Interviewer: The target is the mannitol-specific phosphotransferase enzyme IIA component from Bacillota: MNISNECTYFNLDSMQKMEAIKLAGEKLLENGFIEEAYIQSMLDKEKTDLTYIGNGIAIPHGLNDAKQYVKKSGIVLLHFPEGIDYDENKVFLMIGIAGKDDDHLEILQDIAIKLSEMDFVNSLLSSETKEEFITLFNS

The starting binder is a nanobody: QVQLQESGGGLVQAGGSLRLSCAASGSTIERALVGWYRQAPGKQREFVAISDSDDTKYAGSVKGRFTISRDNAKNTVYLQMNSLEPEDTAVYYCNVVLQQGVYWGQGTQVTVSA

Predicted starting complex, target first:
Amino acid sequence: MNISNECTYFNLDSMQKMEAIKLAGEKLLENGFIEEAYIQSMLDKEKTDLTYIGNGIAIPHGLNDAKQYVKKSGIVLLHFPEGIDYDENKVFLMIGIAGKDDDHLEILQDIAIKLSEMDFVNSLLSSETKEEFITLFNS
Amino acid sequence: QVQLQESGGGLVQAGGSLRLSCAASGSTIERALVGWYRQAPGKQREFVAISDSDDTKYAGSVKGRFTISRDNAKNTVYLQMNSLEPEDTAVYYCNVVLQQGVYWGQGTQVTVSA
């Protein structure tokens, strides 16, 4: 899964967990991936199943019954250099995910596998510019 | 620590069936994202099946022949493989995404003879 400049939000200030998830949803909406109702589903999803996957990464996404609100598949990436508190963990990269039809499983799995290697995640977090970050993420 | 152990591979005639198992220890898989991947000699590892608690997706080449499932009481993921073809010959790996991280099994060989 590749990410564009328009879908990357680099060097964000720390904020509350649920504010960050809502922001990810708002950016999915602004980029034309979802209808607004999907945002509440992302918030509801976090109440039932946590979206933290290790290595400082979270993958907020909606519940299955909200996939009707996905207009096209896509992701947004939120980079928090100082981290945000995410229950008992700290999150530095939040990837909001919208999958049209049944694409969401592949998107979730691809992101999880890609970011499971600590050395790769550390390289991403060491990026000094948005351009460097995007180039490395897409490599 | 989370560990995955695959079993159930082997040699089978074309048209036959096998059931792969992936037993997890160290964490429950009940709400995990689980999957099966395979790698044939000289090829890249490819997606076979993925499932969360509600949804399942299959590669087009296996749809209708393979079924992913899980038994939460045994903390085990299964891949039922029917109508096997020589092209299904590969090492099969299970994959589990948990809050602790992403885990892979060591792989189990499946060989389908003509």

Where do they meet?

Designer: The structures and binding effects here are all predictions, not experimental findings. Numbering runs sequentially along each chain, without an antibody scheme. The site centres on the target's helical stretch from Asp103 to Ser116, with further contacts around Asp49 to Ile53, Asn64 and Lys67. All three of the binder's CDR loops take part, as do its framework residues Tyr37 and Trp104.

Interviewer: What does L33E, in CDR1, do?

Designer: The modelled interaction gets weaker. Leu33 rests against the target's Leu108 and Gln109, and with glutamate no reliable binding position emerges. Burying a charge there is probably costly. We keep the parent sequence, meaning the best design so far.

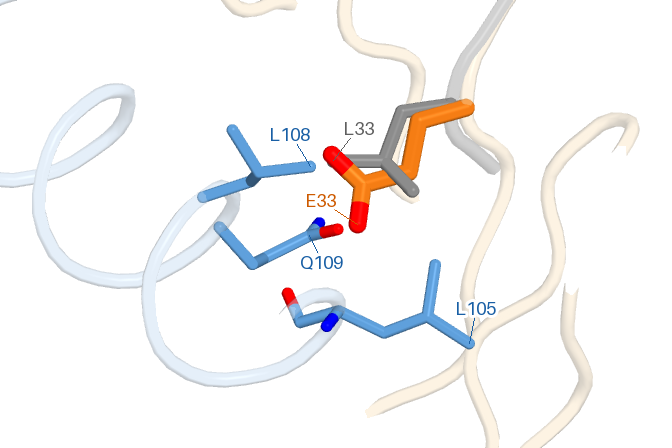
L33E is overlaid on the parent's pose, with the old side chain gray, the new one orange, and target Leu105, Leu108 and Gln109 blue. The close-ups each come from a single predicted structure, whose polar contacts are dashed; the text counts only contacts that most of the models share.

Interviewer: And K57R, in CDR2?

Designer: It scores below the parent sequence. Lys57 forms salt bridges with the target's Asp103 and Glu106, while the arginine variant cannot be placed with confidence. The charge is unchanged, so arginine's broader tip may fit less well.

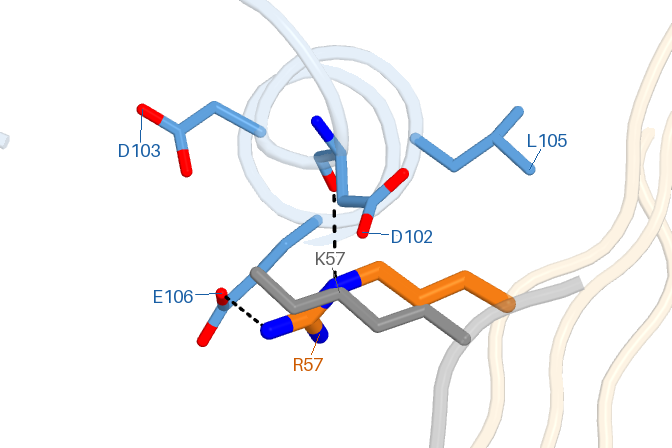
K57R is shown with target Asp102, Asp103 and Glu106.

Interviewer: What about I50V in CDR2 with L98F in CDR3?

Designer: The modelled interaction gets stronger, and both changes carry forward. The smaller Val50 still meets the target's Leu105 and Gln109 but no longer Glu106, while residue 98 only grazes the target either way. The binder's Tyr37 and Asp52 gain hydrogen bonds to target Gln109 and Asn64, respectively. The helix may settle better, though neither change can be credited alone.

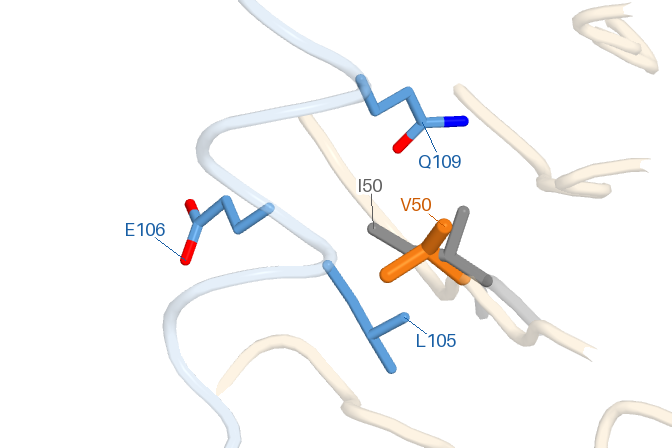
I50V is shown with target Leu105, Glu106 and Gln109.

Interviewer: The next step combines V34A, D55M, F98T and V102T. How does it fare?

Designer: It scores above the parent sequence and replaces it. In CDR2, Met55 gives up aspartate's salt bridge to target Lys67 and lies against Asn64, Asp102 and His104. In CDR3, Thr102 keeps valine's contacts with target Ala112 and Ser116, reaches Ile113, and hydrogen-bonds to the Ala112 backbone. Threonine offers much the same shape as valine, with a hydroxyl. Binder residues 34 and 98 remain peripheral, so 55 and 102 seem likelier contributors, but none is isolated.

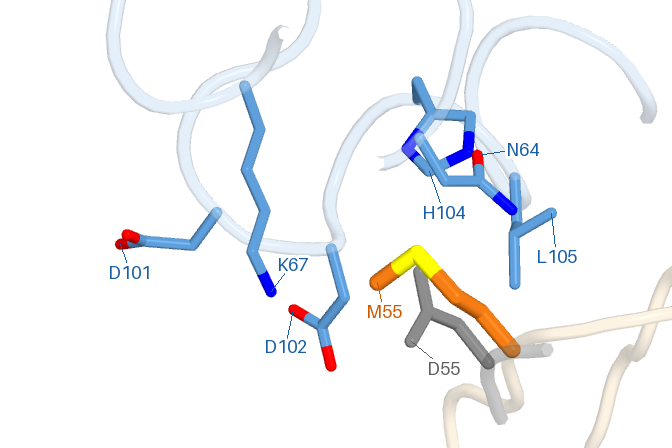
D55M is shown with target Asn64, Lys67, Asp102 and His104.

Interviewer: What follows from L33I, A34T, V50T and D54H?

Designer: Together they weaken the modelled interaction. Thr50 gains a hydrogen bond to target Gln109 and Ile33 reaches Leu105, while Thr34 stays marginal. However, His54 loses aspartate's hydrogen bond to target Asn64, and the binder's Lys57 stops leaning on Glu106. Those losses may outweigh the gains.

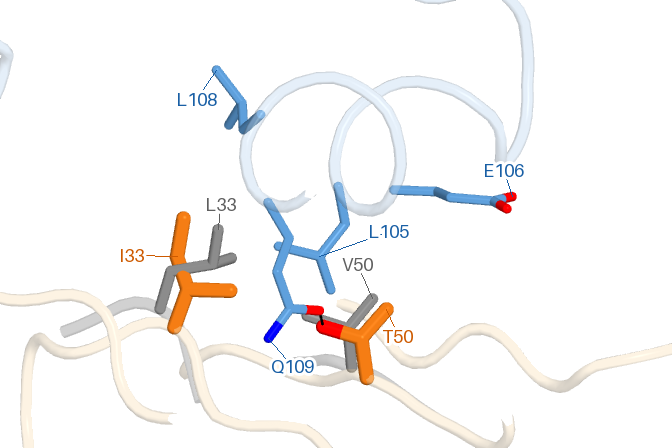
L33I and V50T are shown with target Leu105, Leu108 and Gln109.

Interviewer: And N95L, in CDR3?

Designer: This strengthens the modelled interaction and joins the parent sequence. Leu95 gives up asparagine's hydrogen bond to target Gln109 but stays against Ile113, a nonpolar neighbour that plausibly suits leucine better. Elsewhere, the binder's Phe47 meets Gln109 and its Lys57 gains a salt bridge to Glu106, although its Arg31 loses one to Asp49 and its Thr102 leaves Ile113.

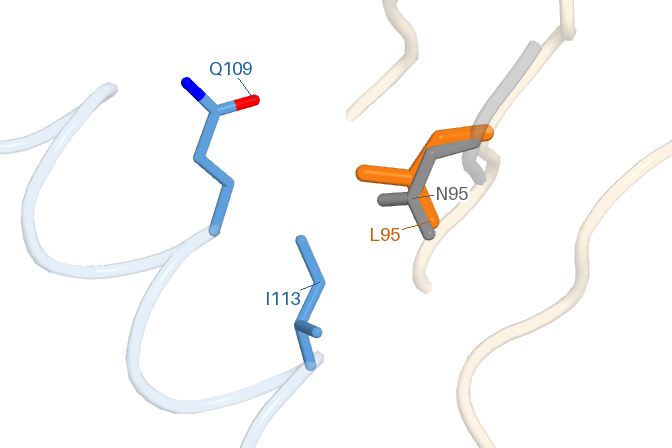
N95L is shown with target Gln109 and Ile113.

Interviewer: How about L33I, V50T, D52G and T102N?

Designer: That set scores far below the parent sequence, with no dependable arrangement of the complex. All four original residues touch the target helix, including Asp52, which hydrogen-bonds to target His104. Glycine has no side chain to offer there, but the blame cannot be apportioned.

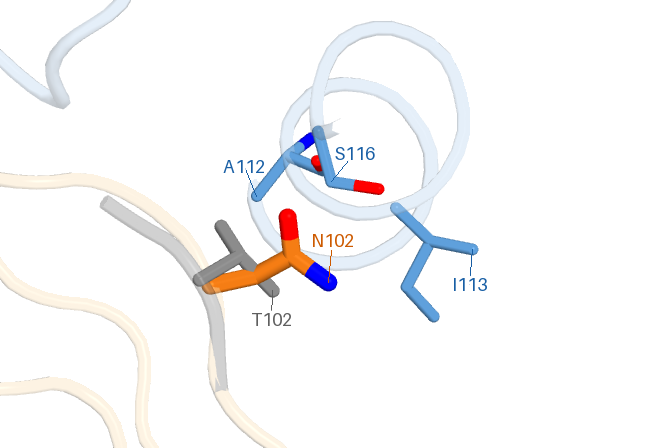
T102N is overlaid on the parent's pose beside target Ala112, Ile113 and Ser116.

Interviewer: What does D54R do in CDR2?

Designer: The modelled interaction gets weaker. Asp54 hydrogen-bonds to the target's Asn64, whereas Arg54 pairs with its Asp110 in a different binding orientation. A new salt bridge need not help when the whole binder shifts.

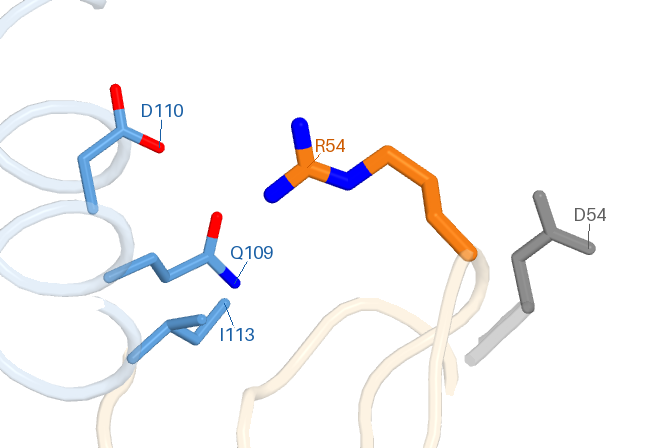
D54R is shown, with the binders overlaid, near target Gln109, Asp110 and Ile113.

Interviewer: And L33I, Q99L, G101I and T102G together?

Designer: They score far below the parent sequence, and the binder's placement becomes uncertain. In the parent's CDR3, Gln99 touches target Leu50 and bonds backbone to backbone with Gly54, Gly101 skims the surface, and Thr102 holds Ala112. Removing one glycine and adding another could reshape this loop, though no single cause is established.

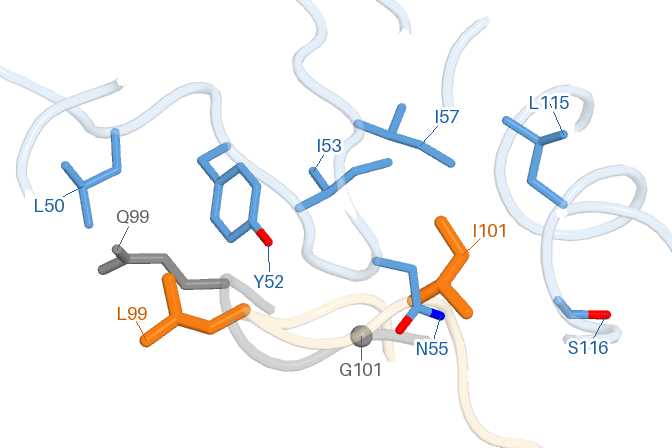
G101I and Q99L are shown with target Leu50, Tyr52 and Ile53.

Interviewer: What about T102E alone?

Designer: The modelled interaction gets much weaker. Threonine's bond to the backbone of target Ala112 gives way to a glutamate bond to target His61, with the binder docked differently. A longer, charged side chain probably cannot fit threonine's place against the helix.

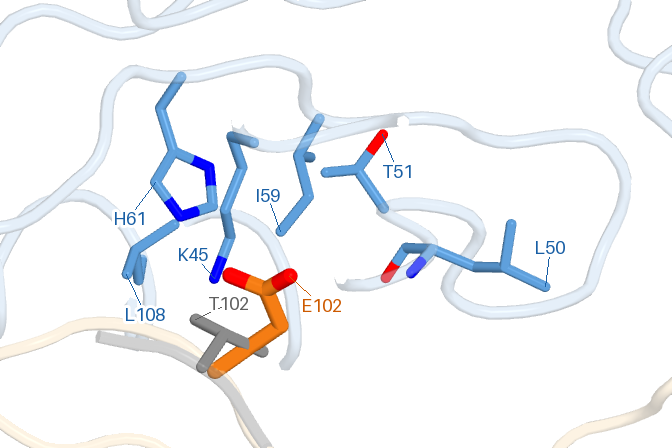
T102E is shown, with the binders overlaid, near target Lys45, Ile59 and His61.

Interviewer: How do T56H and L95Q fare?

Designer: The pair scores far below the parent sequence. Residue 56, in CDR2, hardly meets the target in either form. Gln95 hydrogen-bonds to target Gln109 but leaves Ile113, and the binder's Thr102 loses its packing against Ala112. This fits a preference for nonpolar contact at 95, although His56 may contribute.

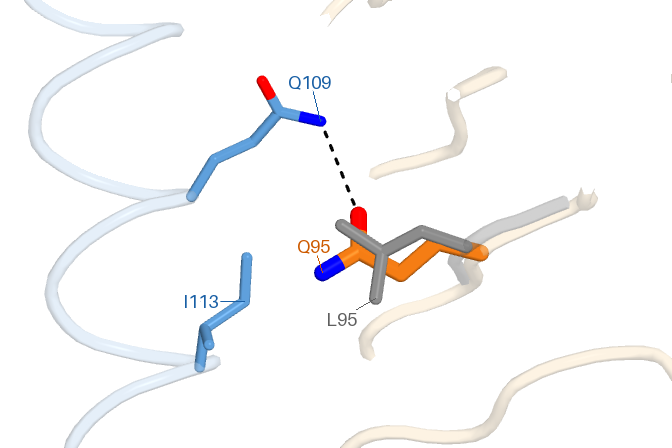
L95Q is shown with target Gln109 and Ile113.

Interviewer: This step brings T56I, L95M, Q99I and T102Q. What happens?

Designer: The modelled interaction weakens greatly, leaving no trustworthy structure to inspect. Thr56 is peripheral, but Leu95, Gln99 and Thr102 contact the target's Ile113, Leu50 and Ala112, respectively. Altering them together may unsettle CDR3.

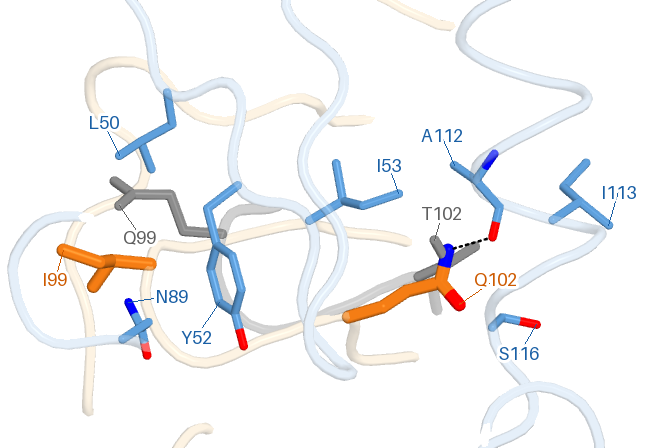
T102Q and Q99I are shown with target Leu50, Ala112 and Ser116.

Interviewer: And V50F with G101S?

Designer: That scores below the parent sequence. Phe50 touches target Leu105 and Gln109 just as valine does, and Ser101 only brushes the surface. The contacts do not explain the drop.

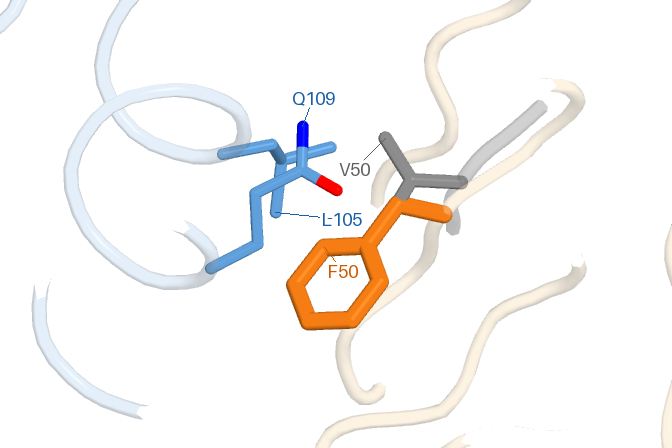
V50F is shown with target Leu105 and Gln109.

Interviewer: What about E30S and R31M, in CDR1?

Designer: They score about level with the parent sequence, which stays. Residue 30 has no lasting contact either way. Met31 loses arginine's hydrogen bond to the backbone of target Thr48, suggesting that this bond matters little.

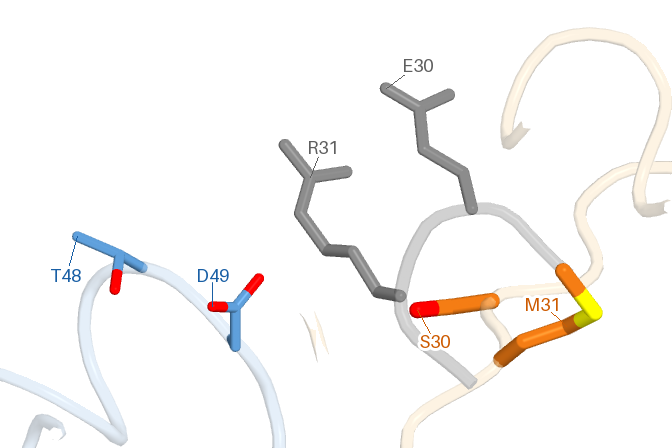
R31M and E30S are shown with target Thr48 and Asp49.

Interviewer: What comes of D52G, L95F, V97I and T102K?

Designer: The modelled interaction gets weaker. The binder sits differently, with Lys102 forming a salt bridge to target Asp49 and touching its neighbours. Residue 97 moves from target Ile53 and Ala112 to Leu108 and Gln109, while Gly52 and Phe95 lose steady contact. The new contacts apparently do not repay those lost along the helix.

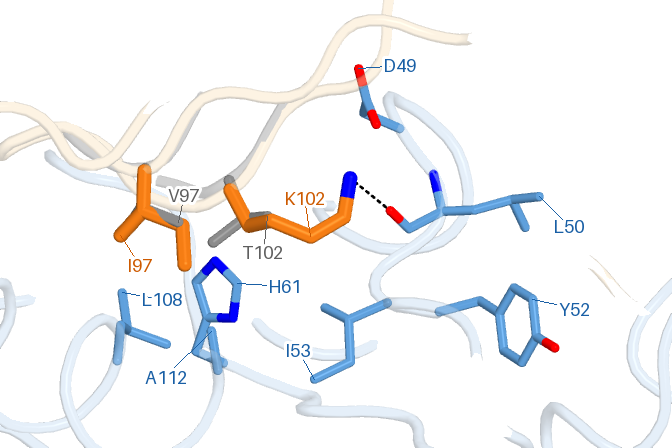
T102K and V97I are shown, with the binders overlaid, near target Asp49, Ile53 and Leu108.

Interviewer: And T98V with T102F?

Designer: This variant scores far below the parent sequence and has no convincing docked position. Thr98 scarcely touches the target, so suspicion falls on Phe102, which is bulky and lacks a hydroxyl for target Ala112. The pairing leaves that unproven.

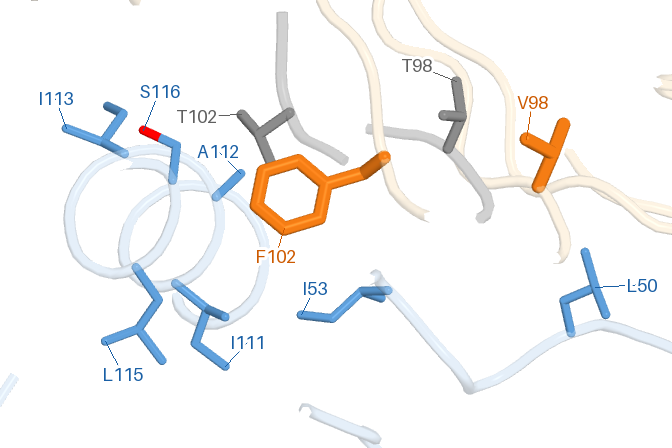
T102F and T98V are shown with target Ile53, Ala112 and Ser116.

Interviewer: What does V97L do in CDR3?

Designer: The modelled interaction gets much weaker. Leu97 keeps valine's contacts with target Ile53 and Ala112, but the binder's Thr102 loses its hydrogen bond to the Ala112 backbone. The longer side chain may nudge the loop out of position.

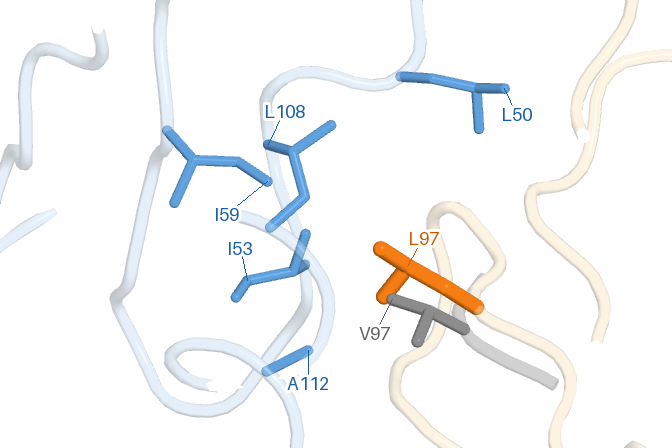
V97L is shown with target Ile53, Leu108 and Ala112.

Interviewer: And T28S, in CDR1?

Designer: The modelled interaction is essentially unchanged, and the parent sequence stays. Neither side chain makes a persistent contact with the target.

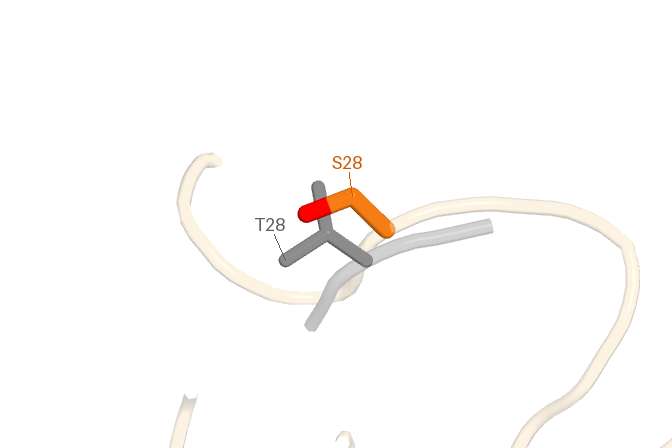
T28S is shown with no target residue close enough to draw.

Interviewer: Which design comes out best overall?

Designer: The one carrying V34A, I50V, D55M, N95L, L98T and V102T. It scores far above the start, and its interface is predicted with confidence: QVQLQESGGGLVQAGGSLRLSCAASGSTIERALAGWYRQAPGKQREFVAVSDSDMTKYAGSVKGRFTISRDNAKNTVYLQMNSLEPEDTAVYYCLVVTQQGTYWGQGTQVTVSA

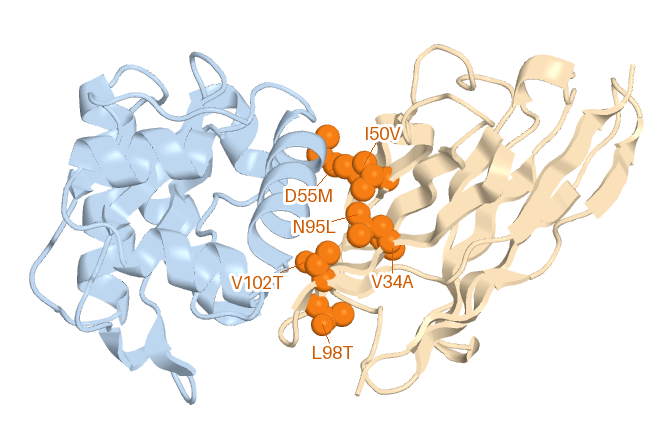
The final complex has the target in pale blue, the binder in pale orange, and side chains that differ from the start as orange spheres.

Interviewer: So what does this target want from a binder?

Designer: The predictions favor a close-fitting, largely nonpolar surface over the target's Leu105, Leu108, Gln109, Ala112 and Ile113. The binder supplies it through Leu33, Val50, Leu95 and Val97, backed by framework Tyr37, Phe47 and Trp104. Single changes support leucine over glutamate at 33, leucine over asparagine at 95, and valine over leucine at 97.

Around that surface, they favor well-placed polar groups on the binder: a small hydroxyl side chain at 102 for the Ala112 backbone, lysine at 57 for Asp103 and Glu106, and aspartate at 54 for Asn64. The binder's Asp52, Met55 and Gln99 add contacts whose separate worth is untested, while its positions 28, 30 and 31 appear tolerant. The predictions argue against negative charge at 33, arginine at 54 or 57, extra length at 97, and large or charged residues at 102.